# Mutating a helical minibinder against a RelE/StbE family toxin

The target is a bacterial mRNA interferase of the RelE/StbE family, the toxin of a type II toxin-antitoxin system. The site is a partly hydrophobic stretch of beta sheet, bordered by loops, short helical segments and several charged side chains.

Target sequence: MTPYRLKIHKHVKKFLLSLSPEWRNRFYDKLEILRQNPRDSKQLDIKPMQGAGDAIYRLRIGQYRLIYQVVDQELVIFLMTAGSRGDVYK

Starting minibinder, 64 residues: MSKEEEKEAIKLAKEIAKKFIDIYNRDELLDAAEKELKKLGETKYMPDLMAWTVAAVERLQRQQ

This is the structural model for those sequences.
Amino acid sequence: MTPYRLKIHKHVKKFLLSLSPEWRNRFYDKLEILRQNPRDSKQLDIKPMQGAGDAIYRLRIGQYRLIYQVVDQELVIFLMTAGSRGDVYK
Amino acid sequence: MSKEEEKEAIKLAKEIAKKFIDIYNRDELLDAAEKELKKLGETKYMPDLMAWTVAAVERLQRQQ
């Protein structure tokens, strides 16, 4: 399977730069798996984003989440936004 | 997020999306959604609301 290209919105870039090196490396490890299979629910904690159609997903990494869109026709994963997971309810 | 909160958030995103139907650049859409949501005081689930807004805009654009 051909790996997908990542296109990263500035909000996600800022989020990644705000992380400790340890957490940033954890994200990079997960993103590499995502590139190879953006729907790899066996290795990744991903769920389709309810109400957003069939191409937008949440990836959960510890206390954080990343929301991304898969554009299969272009083999692109667009990293849309990220933040702490469930801040109000944790 | 509760299911009720999720339904209300999606409903809000669909209403907001109507403002941005002429914006086709995905990065610009995310920026516009963030700005509008902040103006409305909707910061609690900002990442989720931004994504739902963009999805709703894209759906409206496909219907044109």

All structures and effects on binding described here come from computation, not from measurement.

At the start, binder helix 2 lies against target His9, Phe78 and Met80, while helix 3 covers target Met49, Ala52 and Ile67. Every mutation is made in the binder, and each design is compared with its parent, the best design up to that point.

## Helix 2 and the surface around target His9

Mutating aspartate 27 to phenylalanine is predicted to be advantageous. The aspartate rests against target His9 and Phe78, with a backbone hydrogen bond to His9. The phenylalanine lacks that bond but keeps both neighbours and also reaches target Lys7 and Ile8, suggesting that a broad ring covers this patch better. This design becomes the parent.

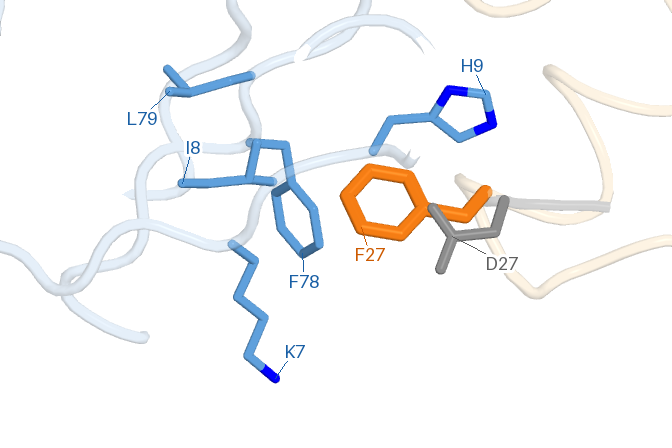
Aspartate 27 to phenylalanine, with the old side chain in gray, the new one in orange, and target Lys7, Ile8, His9 and Phe78 in blue. Dashes in these pictures mark polar contacts in a single prediction; the text follows the consensus of the predictions, so the two can differ.

With aspartate 31 changed to tyrosine, one turn along the helix, the design ranks far lower. Asp31 forms a hydrogen bond with target His9 and a salt bridge with target Lys10, whereas the tyrosine finds no lasting partner. A short, negatively charged side chain appears well matched to this spot, and Asp31 stays.

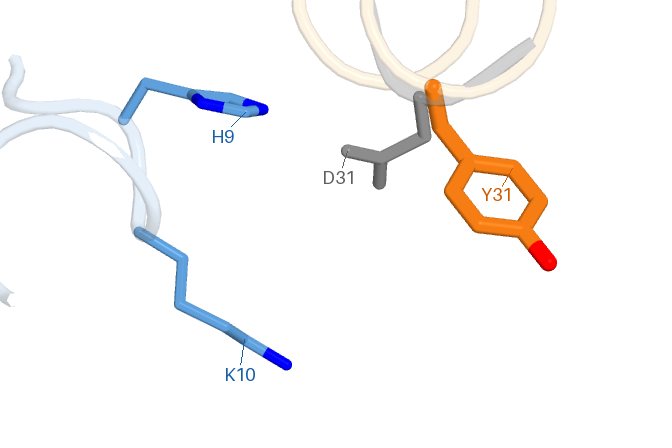
Aspartate 31 to tyrosine, beside target His9 and Lys10.

Changing phenylalanine 27 to glutamate is predicted to be severely damaging. The glutamate touches only target His9, giving up Lys7, Ile8 and Phe78. Binder Leu30 picks up target Phe78 and binder Glu34 engages target Tyr89, but in this parent those gains apparently cannot replace the ring. Phe27 is retained.

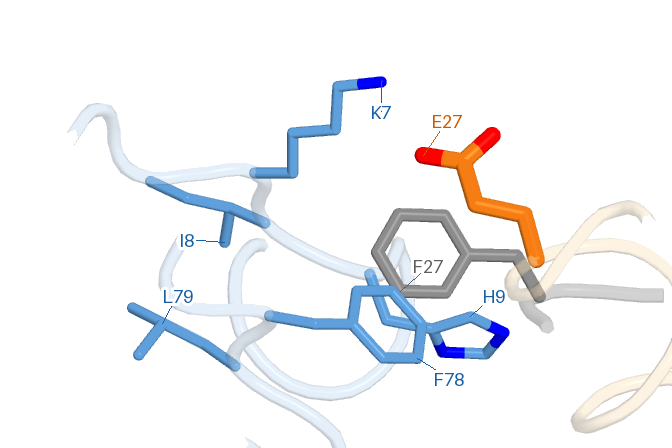
Phenylalanine 27 to glutamate, with target Lys7, Ile8, His9 and Phe78.

The design carrying leucine 30 to tyrosine ranks far below the parent. Leu30 sits against target His9 and Met80. With tyrosine there, the binder cannot be placed reliably on the target, so there are no new contacts to interpret. The larger, more polar side chain may simply not fit, and the leucine is kept.

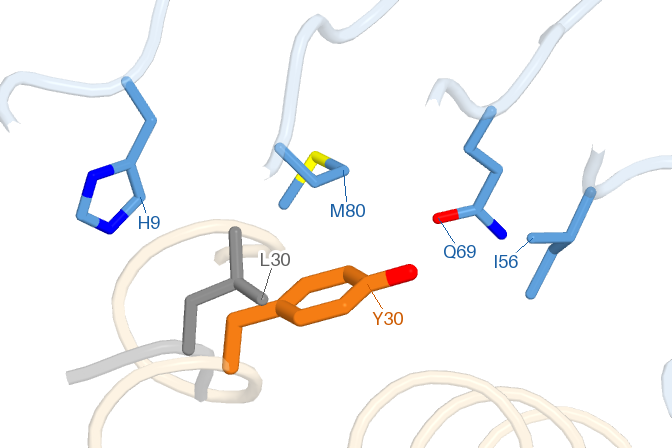
Leucine 30 to tyrosine, among target His9, Ile56, Gln69 and Met80.

## The polar rim of the sheet

In helix 3, glutamate 58 to glutamine ranks higher. Both side chains hydrogen-bond to target Gln69, so the mutation removes a charge while preserving the bond. Elsewhere, packing is lost between binder Arg26 and target Gln69, and between binder Val54 and target Met80. These contacts do not explain the gain, though a neutral amide may sit more comfortably near target Asp54. Gln58 is carried forward.

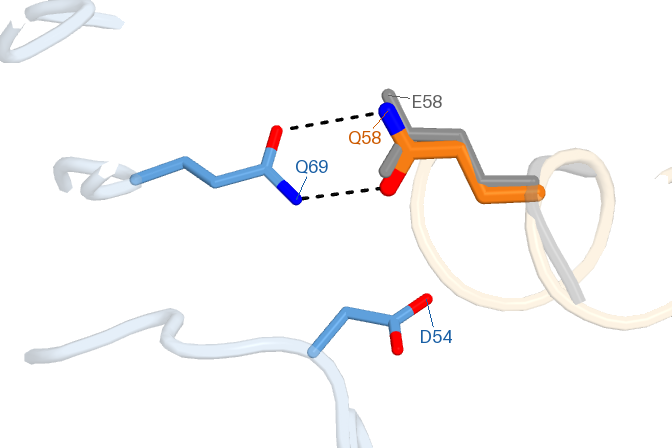
Glutamate 58 to glutamine, near target Asp54 and Gln69.

Together, glutamate 34 to lysine in helix 2 and aspartate 48 to glycine in helix 3 are predicted to be damaging. Position 34 shifts its hydrogen bond and packing from target Tyr89 to His11. Position 48 loses its salt bridges to target Arg58 and Arg65, and the glycine only grazes target Met49 and Ile67. Lost charge pairing and glycine's poor helix propensity are plausible causes, but the two mutations are not separated here. Neither is kept.

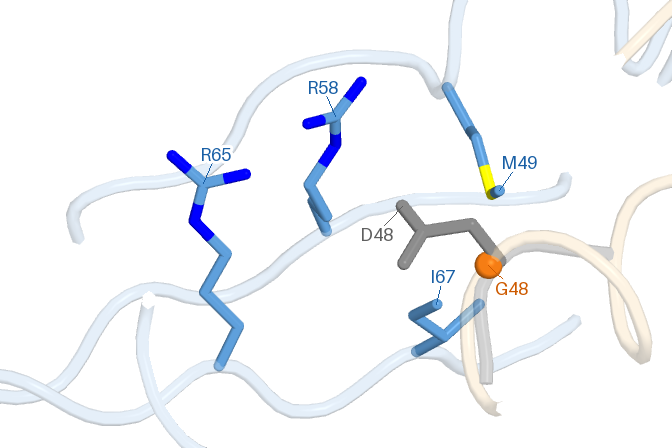
Aspartate 48 to glycine, with target Met49, Arg58, Arg65 and Ile67.

## Around target Phe78

Arginine 26 to leucine, in helix 2, is predicted to be tolerated, ranking about level with the parent. The arginine hydrogen-bonds to target Gln69 and leans on Phe78. The leucine gives up the bond but contacts both target Phe78 and Met80, and binder Val54 returns to Met80. This looks like an even trade of polar for hydrophobic contact, and the parent keeps Arg26.

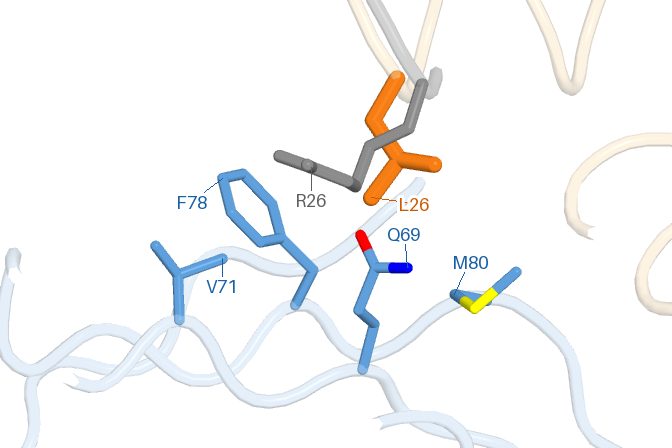
Arginine 26 to leucine, beside target Gln69, Val71, Phe78 and Met80.

Next door, phenylalanine 27 to leucine ranks far lower. Leucine holds on to target His9 and Phe78 but does not reach Lys7 or Ile8, and renewed contact between binder Val54 and target Met80 does not compensate. Hydrophobicity alone seems insufficient here, with the ring's reach or flat shape probably mattering in this parent. The mutation is dropped.

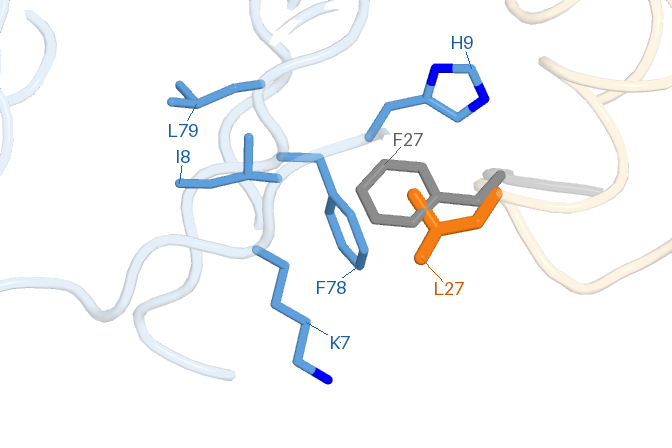
Phenylalanine 27 to leucine, with target Lys7, Ile8, His9 and Phe78.

## Helix 3 and the target's Met49 loop

Mutating tryptophan 52 to tyrosine leaves the ranking essentially unchanged. Either ring lies against target Met49 and Ala52 and hydrogen-bonds to the backbone of target Gln50, so an aromatic residue with a hydrogen-bond donor appears sufficient in this setting. Binder Ile10 also gains contact with target Gly51, and binder Pro47 exchanges target Tyr89 for Ala82. Trp52 remains in the parent.

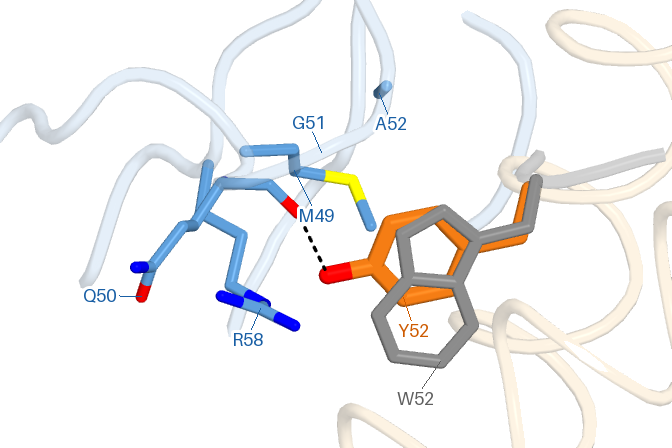
Tryptophan 52 to tyrosine, against target Met49, Gln50, Gly51 and Ala52.

A design combining threonine 43 to proline with alanine 55 to arginine is predicted to be strongly damaging. Thr43, in the loop before helix 3, only brushes target Tyr89, and the proline makes no persistent contact. Ala55 fits against target Ala52, whereas the arginine meets target Ile56 instead. A long, charged side chain may crowd this close approach, or the proline may distort the loop. The cause cannot be assigned, and both are discarded.

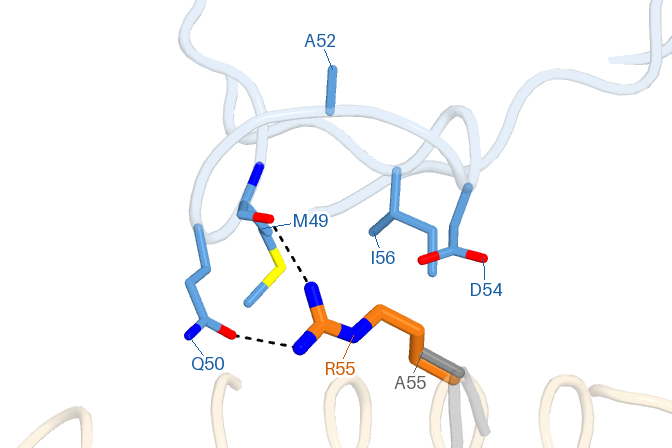
Alanine 55 to arginine, near target Met49, Ala52, Asp54 and Ile56.

## Helix 1, behind the interface

Alanine 17 to glycine is predicted to be neutral. Neither residue is in sustained contact with the target, and the only contact change is that binder Pro47 leaves target Tyr89. Distance from the site probably accounts for the indifference. The parent keeps its alanine.

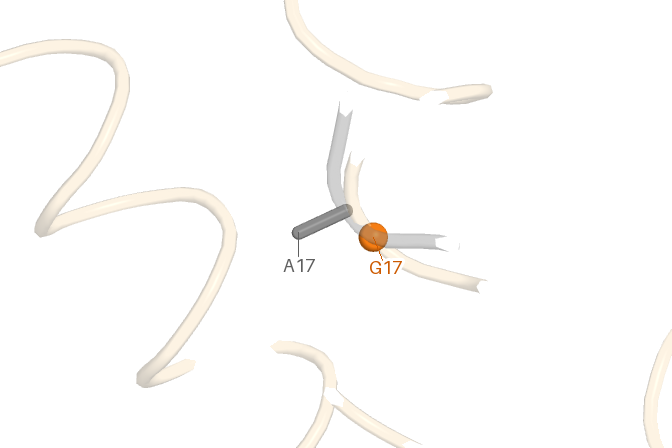
Alanine 17 to glycine, with no target residue close enough to be drawn.

## Helices 2 and 3 across the sheet

When phenylalanine 27 to glutamate is paired with proline 47 to asparagine, the design ranks higher. Glu27 touches target His9 and Phe78 but not Lys7 or Ile8. In helix 3, Asn47 rests on target Thr81, replacing the proline's backbone hydrogen bond to Thr81 and its contact with target Tyr89. Binder Arg26 trades its hydrogen bond to target Gln69 for contact with Val71 and a salt bridge to Glu74, while binder Leu30 regains target Phe78.

The same glutamate ranks far lower in the earlier parent, which has Pro47 and Glu58, so its effect seems to depend on its surroundings. Asn47 may let the helices settle differently, but it is not tested alone. Both mutations enter the parent.

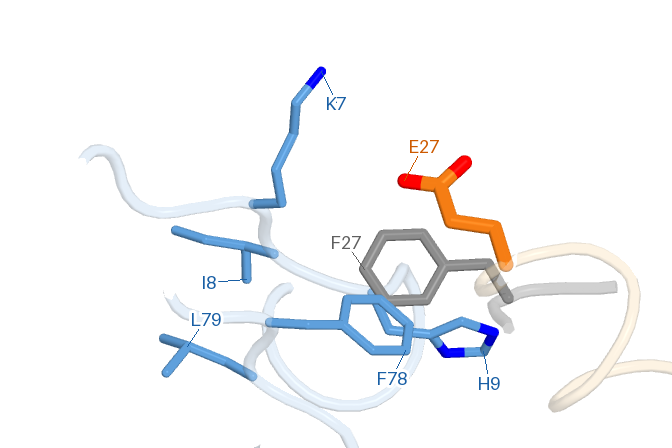
Phenylalanine 27 to glutamate, shown with target Lys7, Ile8, His9 and Phe78.

Alanine 51 to isoleucine, made together with tryptophan 52 to tyrosine, ranks lower. Ala51 faces target Met49 and Ile67, and the isoleucine extends to Ile56 and Met80 as well. Tyr52 reproduces the tryptophan's contacts with the target loop. Binder Ile10 gains target Gly51, but binder Met50 loses target Thr81. The added bulk may disturb the seating of helix 3, although this pair alone cannot show which mutation is responsible. The parent is unchanged.

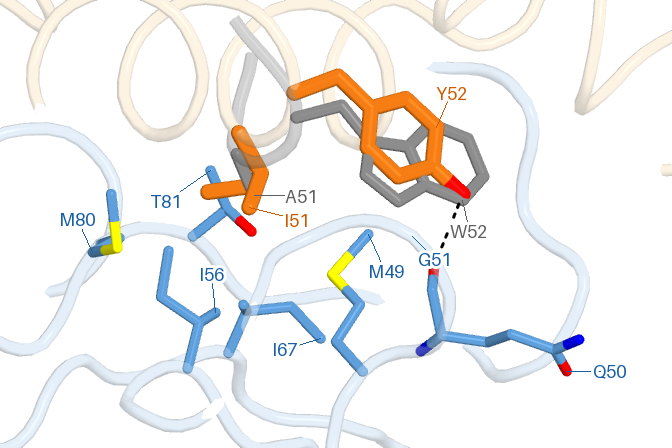
Alanine 51 to isoleucine and tryptophan 52 to tyrosine, with target Met49, Gln50, Ile56, Ile67 and Met80.

On its own, alanine 51 to isoleucine is also predicted to be damaging. The isoleucine again adds target Ile56 and Met80 to its neighbours, while binder Met50 loses target Thr81 and binder Asp48 loses its salt bridge to target Arg58. The isoleucine is therefore enough to lower the ranking, perhaps because its branched side chain props the helix away from the sheet. More contact at one position can cost contacts nearby. Ala51 stays.

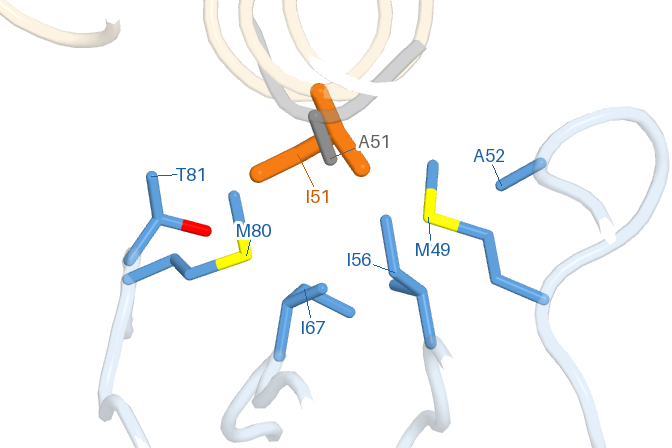
Alanine 51 to isoleucine, among target Met49, Ile56, Ile67, Met80 and Thr81.

The combination of glutamate 27 to phenylalanine and glutamate 34 to lysine is predicted to be tolerated, with no clear change in rank. Phe27 recovers target Lys7 and Ile8 and makes a backbone hydrogen bond to His9. Lys34 still touches target His11 but lacks the glutamate's hydrogen bond to it. Binder Arg26 swings from target Val71 and Glu74 back to Gln69, and binder Leu30 leaves target Phe78. Gains and losses may cancel, and neither mutation is adopted.

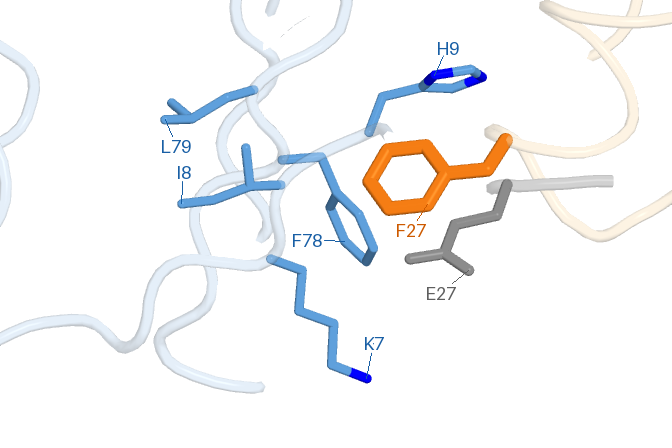
Glutamate 27 to phenylalanine, beside target Lys7, Ile8, His9 and Phe78.

With glutamate 34 to lysine and tryptophan 52 to tyrosine, the design ranks far lower. The contacts offer no explanation: Lys34 keeps both the packing and the hydrogen bond at target His11, and Tyr52 keeps those at the target's Met49 loop. Reversing a charge in the vicinity of target Lys10 and His11 could be unfavorable, but the lysine is never tested alone, and the tyrosine's neutral result comes from a different parent. Both are set aside.

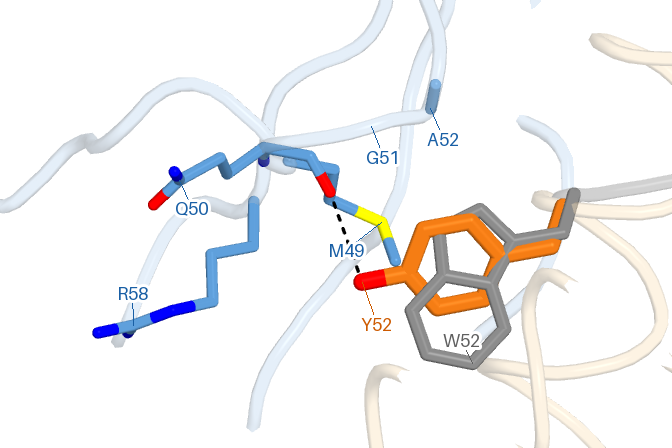
Tryptophan 52 to tyrosine, with target Met49, Gln50, Gly51, Ala52 and Arg58.

## What the target wants from a binder

The best design overall carries aspartate 27 to glutamate, proline 47 to asparagine and glutamate 58 to glutamine. It ranks far higher than the starting design, and its interface is predicted with confidence.

Final sequence: MSKEEEKEAIKLAKEIAKKFIDIYNREELLDAAEKELKKLGETKYMNDLMAWTVAAVQRLQRQQ

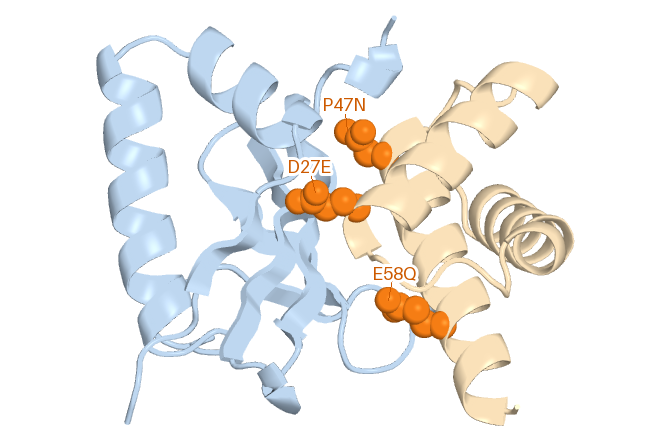
The whole final complex, with the target in pale blue, the binder in pale orange and the side chains that differ from the start as orange spheres.

The predictions favor a closely fitted hydrophobic centre: binder Leu30 and Val54 on target Met80, a small Ala51 over target Met49 and Ile67, and Ala55 against target Ala52. Position 52 suits an aromatic side chain that can hydrogen-bond to the backbone of target Gln50. Tryptophan does this, and tyrosine matches it as a single mutation.

Around that centre, they favor complementary polar groups: acidic Asp31 at target His9 and Lys10, Asp48 at target Arg58 and Arg65, Glu34 at target His11, and neutral Gln58 at target Gln69. Position 26 accepts arginine or leucine in the parent where they are compared. Position 27 depends on context, with phenylalanine preferred alongside Pro47 and glutamate ranking well alongside Asn47.

The predictions argue against tyrosine at 30 or 31, leucine at 27 and isoleucine at 51. Gly48, Arg55, Pro43 and Lys34 also warrant caution, although the evidence against them comes only from paired mutations.